# Shaping a minibinder for the resolvase RusA

The target was RusA, a prophage-encoded Holliday junction resolvase from Microbacterium: MSADAQTGRRSVVIDVLGVPAPQGSKRAFVVGNRAVISEDSKKTAPWRDSVSAAGVAAMAGAPAFDGALRVEIEFRMPRPRSVKRARPSVKPDVDKLARAVLDSLSAAAVIVDDARIVSLRAEKVYADISGATIRVSEVLA

The starting design was a 66-residue minibinder: SAVERELASHFEANKAQALRSKDPDAVLKSFENQFGSQPGPEAKKYGKKFIKEFKKFIKELKKARQ

Folding the sequences together gives this model.
Amino acid sequence: MSADAQTGRRSVVIDVLGVPAPQGSKRAFVVGNRAVISEDSKKTAPWRDSVSAAGVAAMAGAPAFDGALRVEIEFRMPRPRSVKRARPSVKPDVDKLARAVLDSLSAAAVIVDDARIVSLRAEKVYADISGATIRVSEVLA
Amino acid sequence: SAVERELASHFEANKAQALRSKDPDAVLKSFENQFGSQPGPEAKKYGKKFIKEFKKFIKELKKARQ
């Protein structure tokens, strides 16, 4: 957690390791004579838990962000050995990756409500160590 | 290596988090998820190393708090 002494505006940087996972659509299936709801990706819950835990740690007990917010996310995606493209222009979709992070920030009480976010920037890059860097900052109202 | 140095930086940050936390077992679980999910052979190797060290650290921390 940091604050600009001249303006009082707060910001936090959350750095989390792991393979970023998207928030997918929930689908209903019939198994026997019962309906079952499942996630599209079974890796999303562990990833969201990791983001939430990193958020709690980065906040260090500070109150959740409740004003107008800017959120910036860099997703560090693993590069398979056979892949030569410069950028991860494949699934998972960057907006679904952002959705999972924003849900995790709310759950971790980093932000009061994602409706507070007036500016969102997210991008995917290849990196040797997978994870995400998440910056949340107050902006002038 | 650059991989080991980057993981070591996160390892130290997580130790500091555990020292501030009322729930070090939750910190350990998150650490295992973060360090255990890395693809690639070098990151897997160092991830396993740091998980072993962090488990020992958490065990010692819990003992010290008794």

The site on RusA centered on a strand, Asp15 to Leu17, and the loop residues Gly18 and Val19 that follow it. Around these lay a helix bearing Ser50, Ala53 and Ala57, and loops carrying Pro78 and Asp128 to Ser130.

From the binder's first helix, Val3, Glu6 and Leu7 gathered around target Ile129, His10 met target Leu17 and hydrogen-bonded to Asp15, and Gln17 rested on target Ala57. From its second helix, Gln34 and Phe35 covered target Leu17, with Gln34 also bonding to that residue's backbone. In the following loop, Gln38 hydrogen-bonded to target Ser130, and Pro39 lay against target Val19 and Pro78.

All structures and binding outcomes here are predictions, with no measurements behind them. Each variant was built on, and compared with, the best design so far, called the working design.

## 1. Q17N

Q17N was predicted to be very helpful, and it entered the working design. Asparagine keeps glutamine's amide on a side chain one carbon shorter, and this first-helix residue now only grazed target Ala57. Farther off, binder Gln38 settled against target Ile129 and Ser130, giving up its hydrogen bond to the serine side chain. The shorter residue may have let the binder seat itself more comfortably.

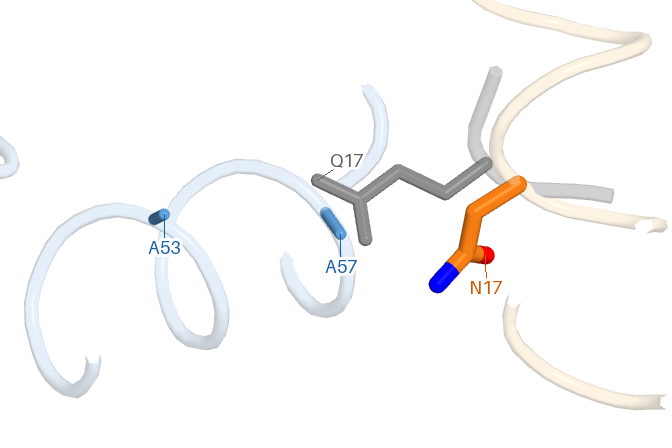
Q17N beside target Ala53 and Ala57, with the old side chain in gray, the new one in orange and target residues in blue. Here and below, any dashes link polar atoms that lie close in one sampled model; only those that persist from model to model count as bonds in the text.

## 2. S9R

The predicted effect of S9R was strongly negative. Neither serine nor arginine made lasting contact with RusA from this first-helix position. Binder Gln38 regained its bond to the target Ser130 side chain and lost its close fit against Ile129 and Ser130, but the contacts did not reveal how arginine caused the damage.

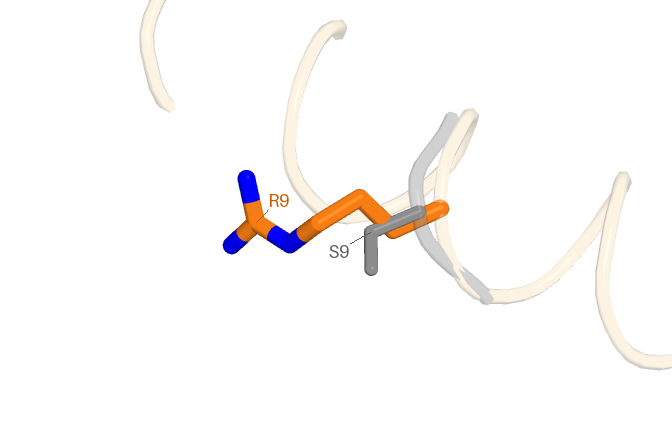
S9R, with no target residue near enough to draw.

## 3. A8K and P24L

Together, A8K and P24L had a positive predicted effect, and both were carried forward. Position 8 in the first helix and position 24 in the second had no stable target contact before or after. Lysine adds a soluble, charged side chain, and replacing proline changes local backbone preferences, so the benefit may have arisen within the binder. Neither substitution can be credited alone.

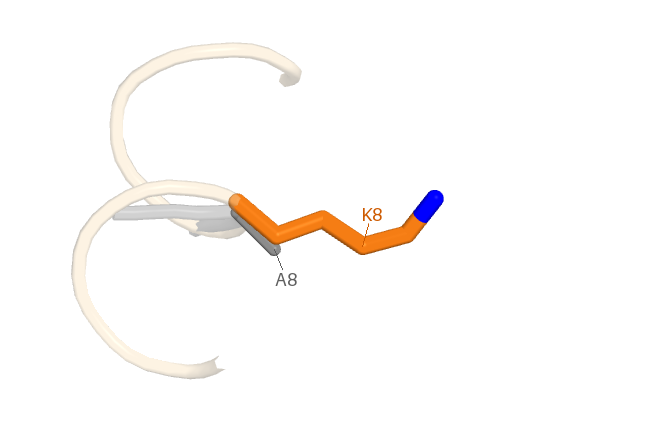
A8K, with no target residue close enough to appear.

## 4. S9R

Tried on the updated working design, S9R was again predicted to be harmful, though less severely. Position 9 still formed no persistent contact with RusA, and this time binder Gln38 kept its interactions. The earlier Gln38 rearrangement therefore could not account for both results, and the penalty remained unexplained.

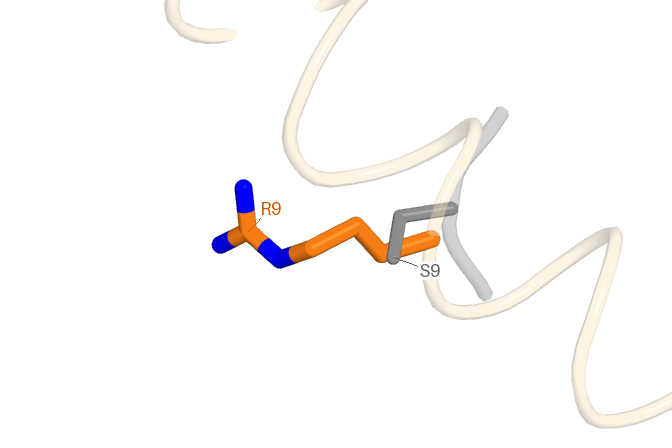
S9R in the updated design, with no target residue within drawing range.

## 5. L7N

L7N was predicted to be very harmful. Leucine in the first helix had leaned on target Ile129, pairing two hydrophobic side chains, and with asparagine the binder could no longer be placed reliably on RusA. An amide is costly to bury without hydrogen-bond partners, and an isoleucine side chain offers none, which probably explains the loss.

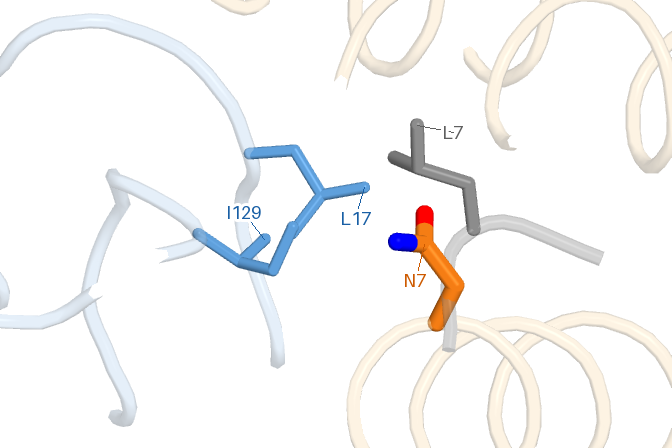
L7N near target Leu17 and Ile129.

## 6. S30D

S30D was predicted to be harmless but brought no real gain, so serine stayed. In the second helix, Ser30 had brushed target Ser50 and Ala53, whereas aspartate sat more fully against Ala53. A carboxylate has little to gain from alanine's methyl group, which may be why closer contact made so little difference.

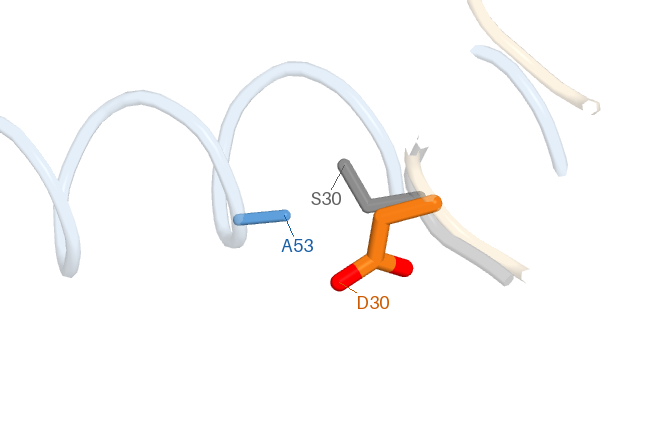
S30D next to target Ala53.

## 7. S37A and Q38S

The loop substitutions S37A and Q38S had a large negative predicted effect. Binder Ser37 had only skimmed target Gly18 and Val19, while Gln38 had lain along target Ile129 and Ser130 and bonded to the Ser130 backbone. The variant had no dependable bound structure. Serine may be too short to do glutamine's job, although a contribution from S37A cannot be excluded.

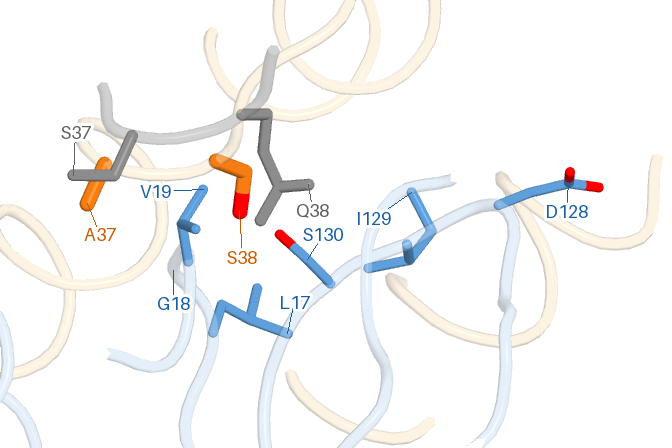
Q38S and S37A with target Leu17, Gly18, Val19, Asp128, Ile129 and Ser130.

## 8. P39I

For P39I, the predicted effect was sharply negative. Proline had held the binder's loop against target Val19 and Pro78. Isoleucine instead met target Leu17 and Gly18, and its backbone hydrogen-bonded to target Ser130, while binder Gln38 lost its hold on Ile129 and Ser130. Proline's rigid ring probably maintained a loop shape that served both residues, and the new bonds did not appear to compensate.

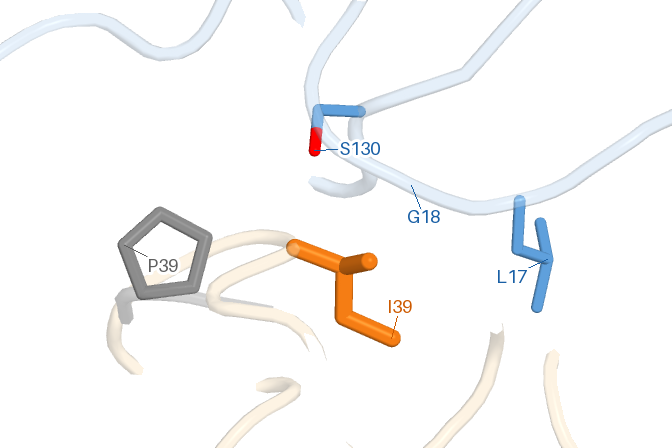
P39I near target Leu17, Gly18 and Ser130, with the old binder laid onto the new pose.

## 9. H10L and Q34L

Combining H10L with Q34L was predicted to be highly harmful. Binder His10 had touched target Asp15 and Leu17, and binder Gln34 had contacted target Val16, Leu17 and Ser50 while bonding to the Leu17 backbone. No trustworthy placement emerged for the variant. Leucine side chains cannot hydrogen-bond, so polar groups on the target strand may have been left unsatisfied, but the two substitutions were not separated.

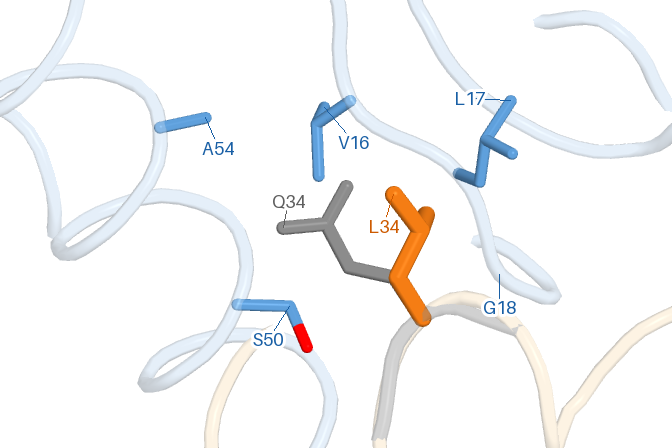
Q34L laid onto the earlier design's pose, with target Val16, Leu17, Gly18, Ser50 and Ala54.

## 10. F35I and Q38E

F35I with Q38E had a strongly negative predicted effect, and the binder's position became uncertain. Phe35 had covered target Leu17, and Gln38 had bonded to the backbone of target Ser130. Isoleucine lacks the ring's reach, while glutamate trades a neutral amide for a charged group that cannot donate a hydrogen bond. Either change, or both, could have been responsible.

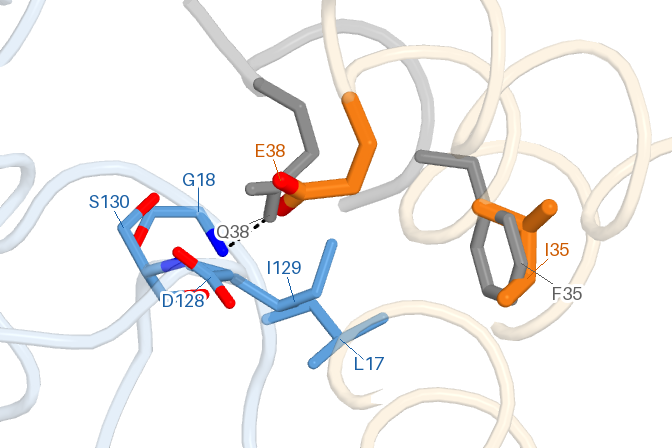
Q38E and F35I among target Leu17, Gly18, Asp128, Ile129 and Ser130.

## 11. E6D

E6D was predicted to be harmful. This first-helix residue kept its negative charge and its contact with target Ile129, and binder His10 even gained a hydrogen bond to target Asp15. Those contacts offer no clear explanation, though glutamate's extra methylene may fit better against the isoleucine.

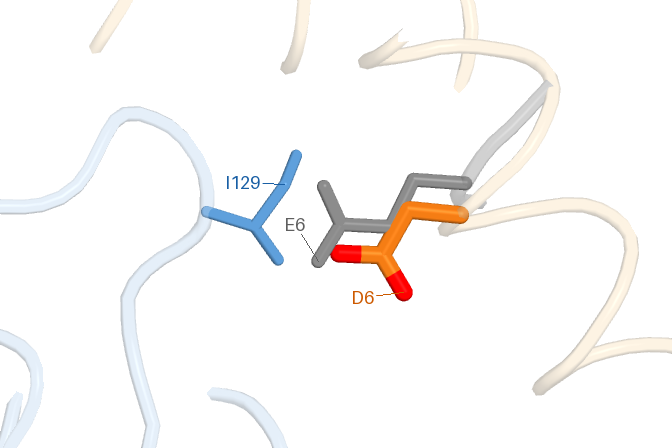
E6D beside target Ile129.

## 12. N17L

The predicted effect of N17L was large and negative. Both asparagine in the working design and leucine in the variant rested on target Ala57, but near the other end of the helix, binder Val3 lost contact with target Ile129. Since glutamine had also fared much worse than asparagine, position 17 seemed to suit a compact polar residue, with larger ones perhaps nudging the helix out of place.

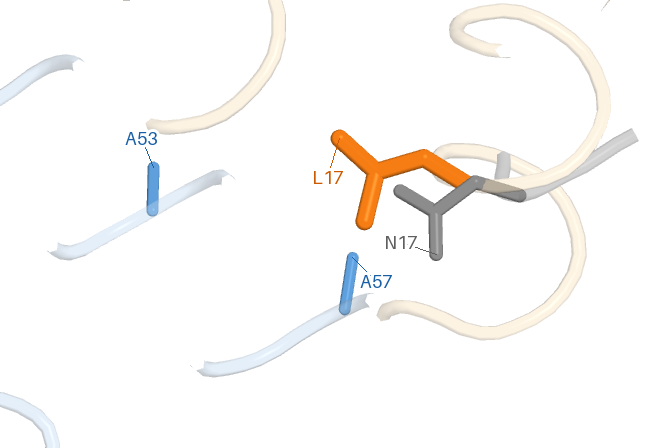
N17L facing target Ala53 and Ala57.

## 13. E6K

The charge reversal E6K was predicted to be very harmful. Lysine still touched target Ile129, but it put a positive charge near target Arg76, making repulsion a likely cause. The binder's loop also shifted: Gln38 exchanged its fit against target Ile129 and Ser130 for a bond to the serine side chain, and Pro39 left target Val19. Alongside E6D, this suggested that both charge and length mattered at position 6.

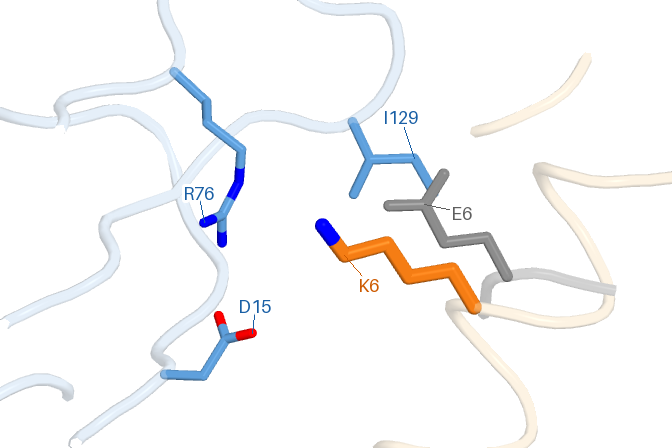
E6K with target Asp15, Arg76 and Ile129.

## 14. F35I

On its own, F35I had a strongly negative predicted effect. Isoleucine hardly reached target Leu17, where the aromatic ring had made solid contact. Binder Pro39 also came away from target Val19 and Pro78. New hydrogen bonds, from binder Ser37 to the target Gly18 backbone and from binder Gln38 to target Ser130, apparently could not replace the lost hydrophobic contact.

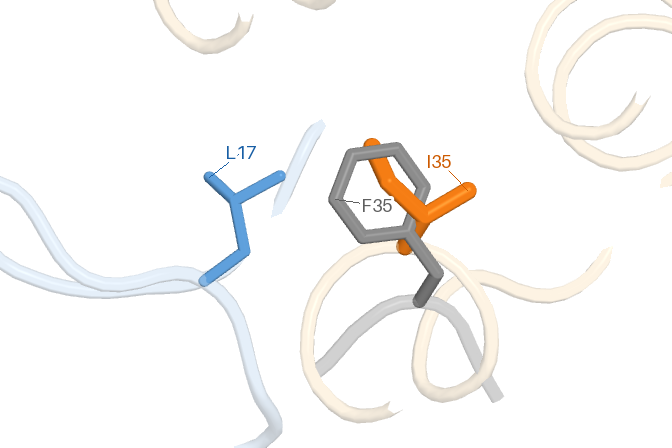
F35I next to target Leu17.

## 15. H10W and Q34I

The pair H10W and Q34I was predicted to be severely harmful. His10 and Gln34 had both engaged the target strand around Leu17, and their replacements yielded no convincing complex. Tryptophan may have been too bulky, and isoleucine cannot reproduce glutamine's bond to the backbone. How the blame divided between them was unclear.

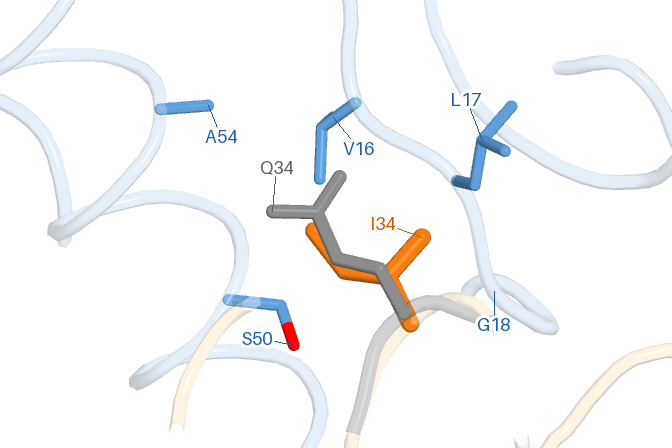
Q34I superimposed on the earlier design's pose, with target Val16, Leu17, Gly18, Ser50 and Ala54.

## 16. N14H

N14H was predicted to be helpful and joined the working design. Neither residue held a consistent contact with RusA, so the interface did not explain the gain. Position 14 lies in the first helix, and because asparagine is a fairly poor helix former, histidine may have supported the fold better.

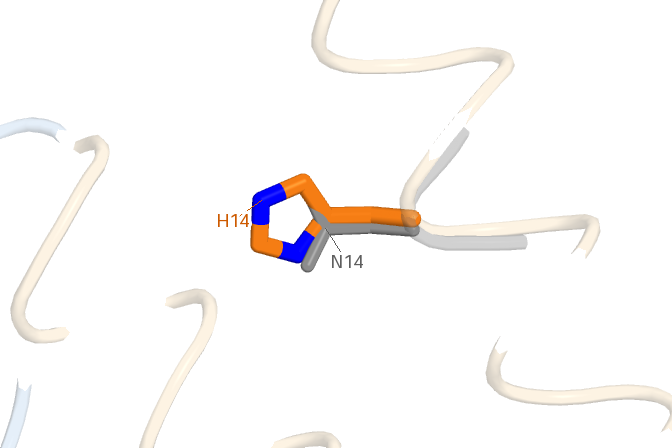
N14H, with no target residue near enough to show.

## 17. F35V

With F35V, the predicted effect was heavily negative. Valine made only glancing contact with target Leu17, and binder Val3 lost contact with target Asp128. Like isoleucine, valine is hydrophobic but shorter than phenylalanine and branched near the backbone. Position 35 thus appeared to need the reach and broad face of the ring.

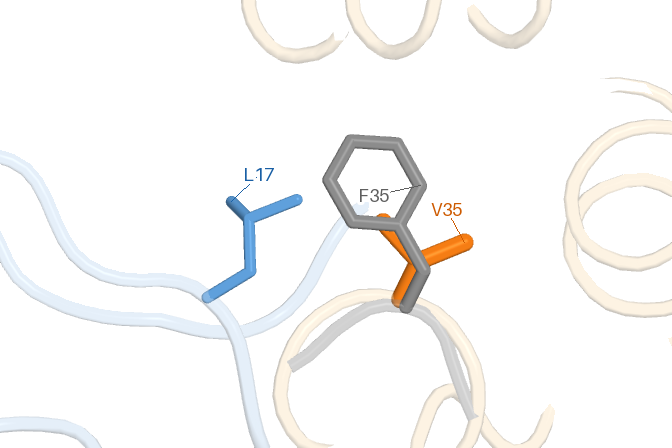
F35V opposite target Leu17.

## 18. S30P and Q38F

S30P and Q38F together were predicted to be very harmful. Pro30 pressed against target Ala53, which serine had only brushed. Phe38 met target Leu17 and Ile129 but lacked glutamine's bond to the Ser130 backbone, and binder Asn17 parted from target Ala57. Proline may have distorted the second helix, and the missing bond may also have mattered, but neither effect was isolated.

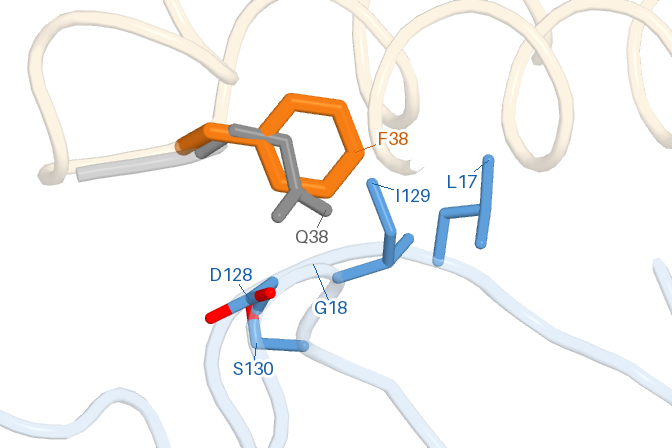
Q38F with target Leu17, Gly18, Asp128, Ile129 and Ser130.

## The final design

The best design was variant 16, which carried A8K, N14H, Q17N and P24L: SAVERELKSHFEAHKANALRSKDLDAVLKSFENQFGSQPGPEAKKYGKKFIKEFKKFIKELKKARQ

Its predicted improvement over the start was large, and its interface was modelled with confidence. Of the four substituted residues, only Asn17 was in steady contact with RusA.

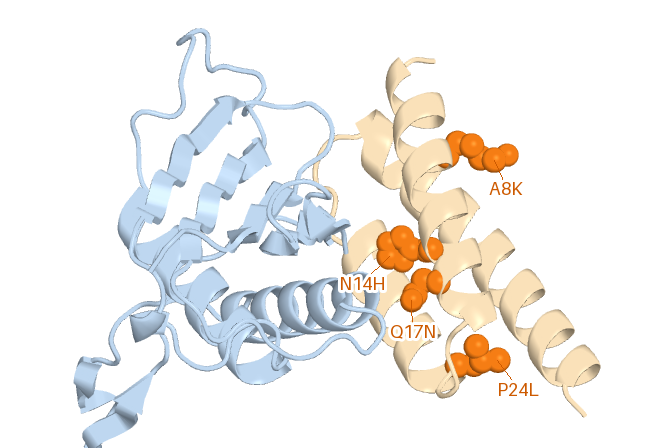
The whole final complex, with the target in pale blue, the binder in pale orange and side chains that differ from the start as orange spheres.

## What RusA wants from a binder

The predictions favor hydrophobic cover for target Leu17 and Ile129: a large aromatic ring at binder position 35 for the first, and leucine at 7, accompanied by Val3, for the second. They also favor proline at 39 against target Val19 and Pro78, a compact asparagine at 17 facing target Ala57, and a long acidic side chain at 6.

Binder Gln34 and Gln38 supplied modelled hydrogen bonds to the target backbone at Leu17 and Ser130, and binder His10 lay against target Leu17. All three look worth keeping, although they were changed only in double substitutions.

The predictions argue against a polar residue at binder position 7, smaller branched residues at 35, larger ones at 17, and a shorter or positive side chain at 6. They also disfavor arginine at 9, despite its lack of target contact, and trading the loop's fit against RusA for extra hydrogen bonds.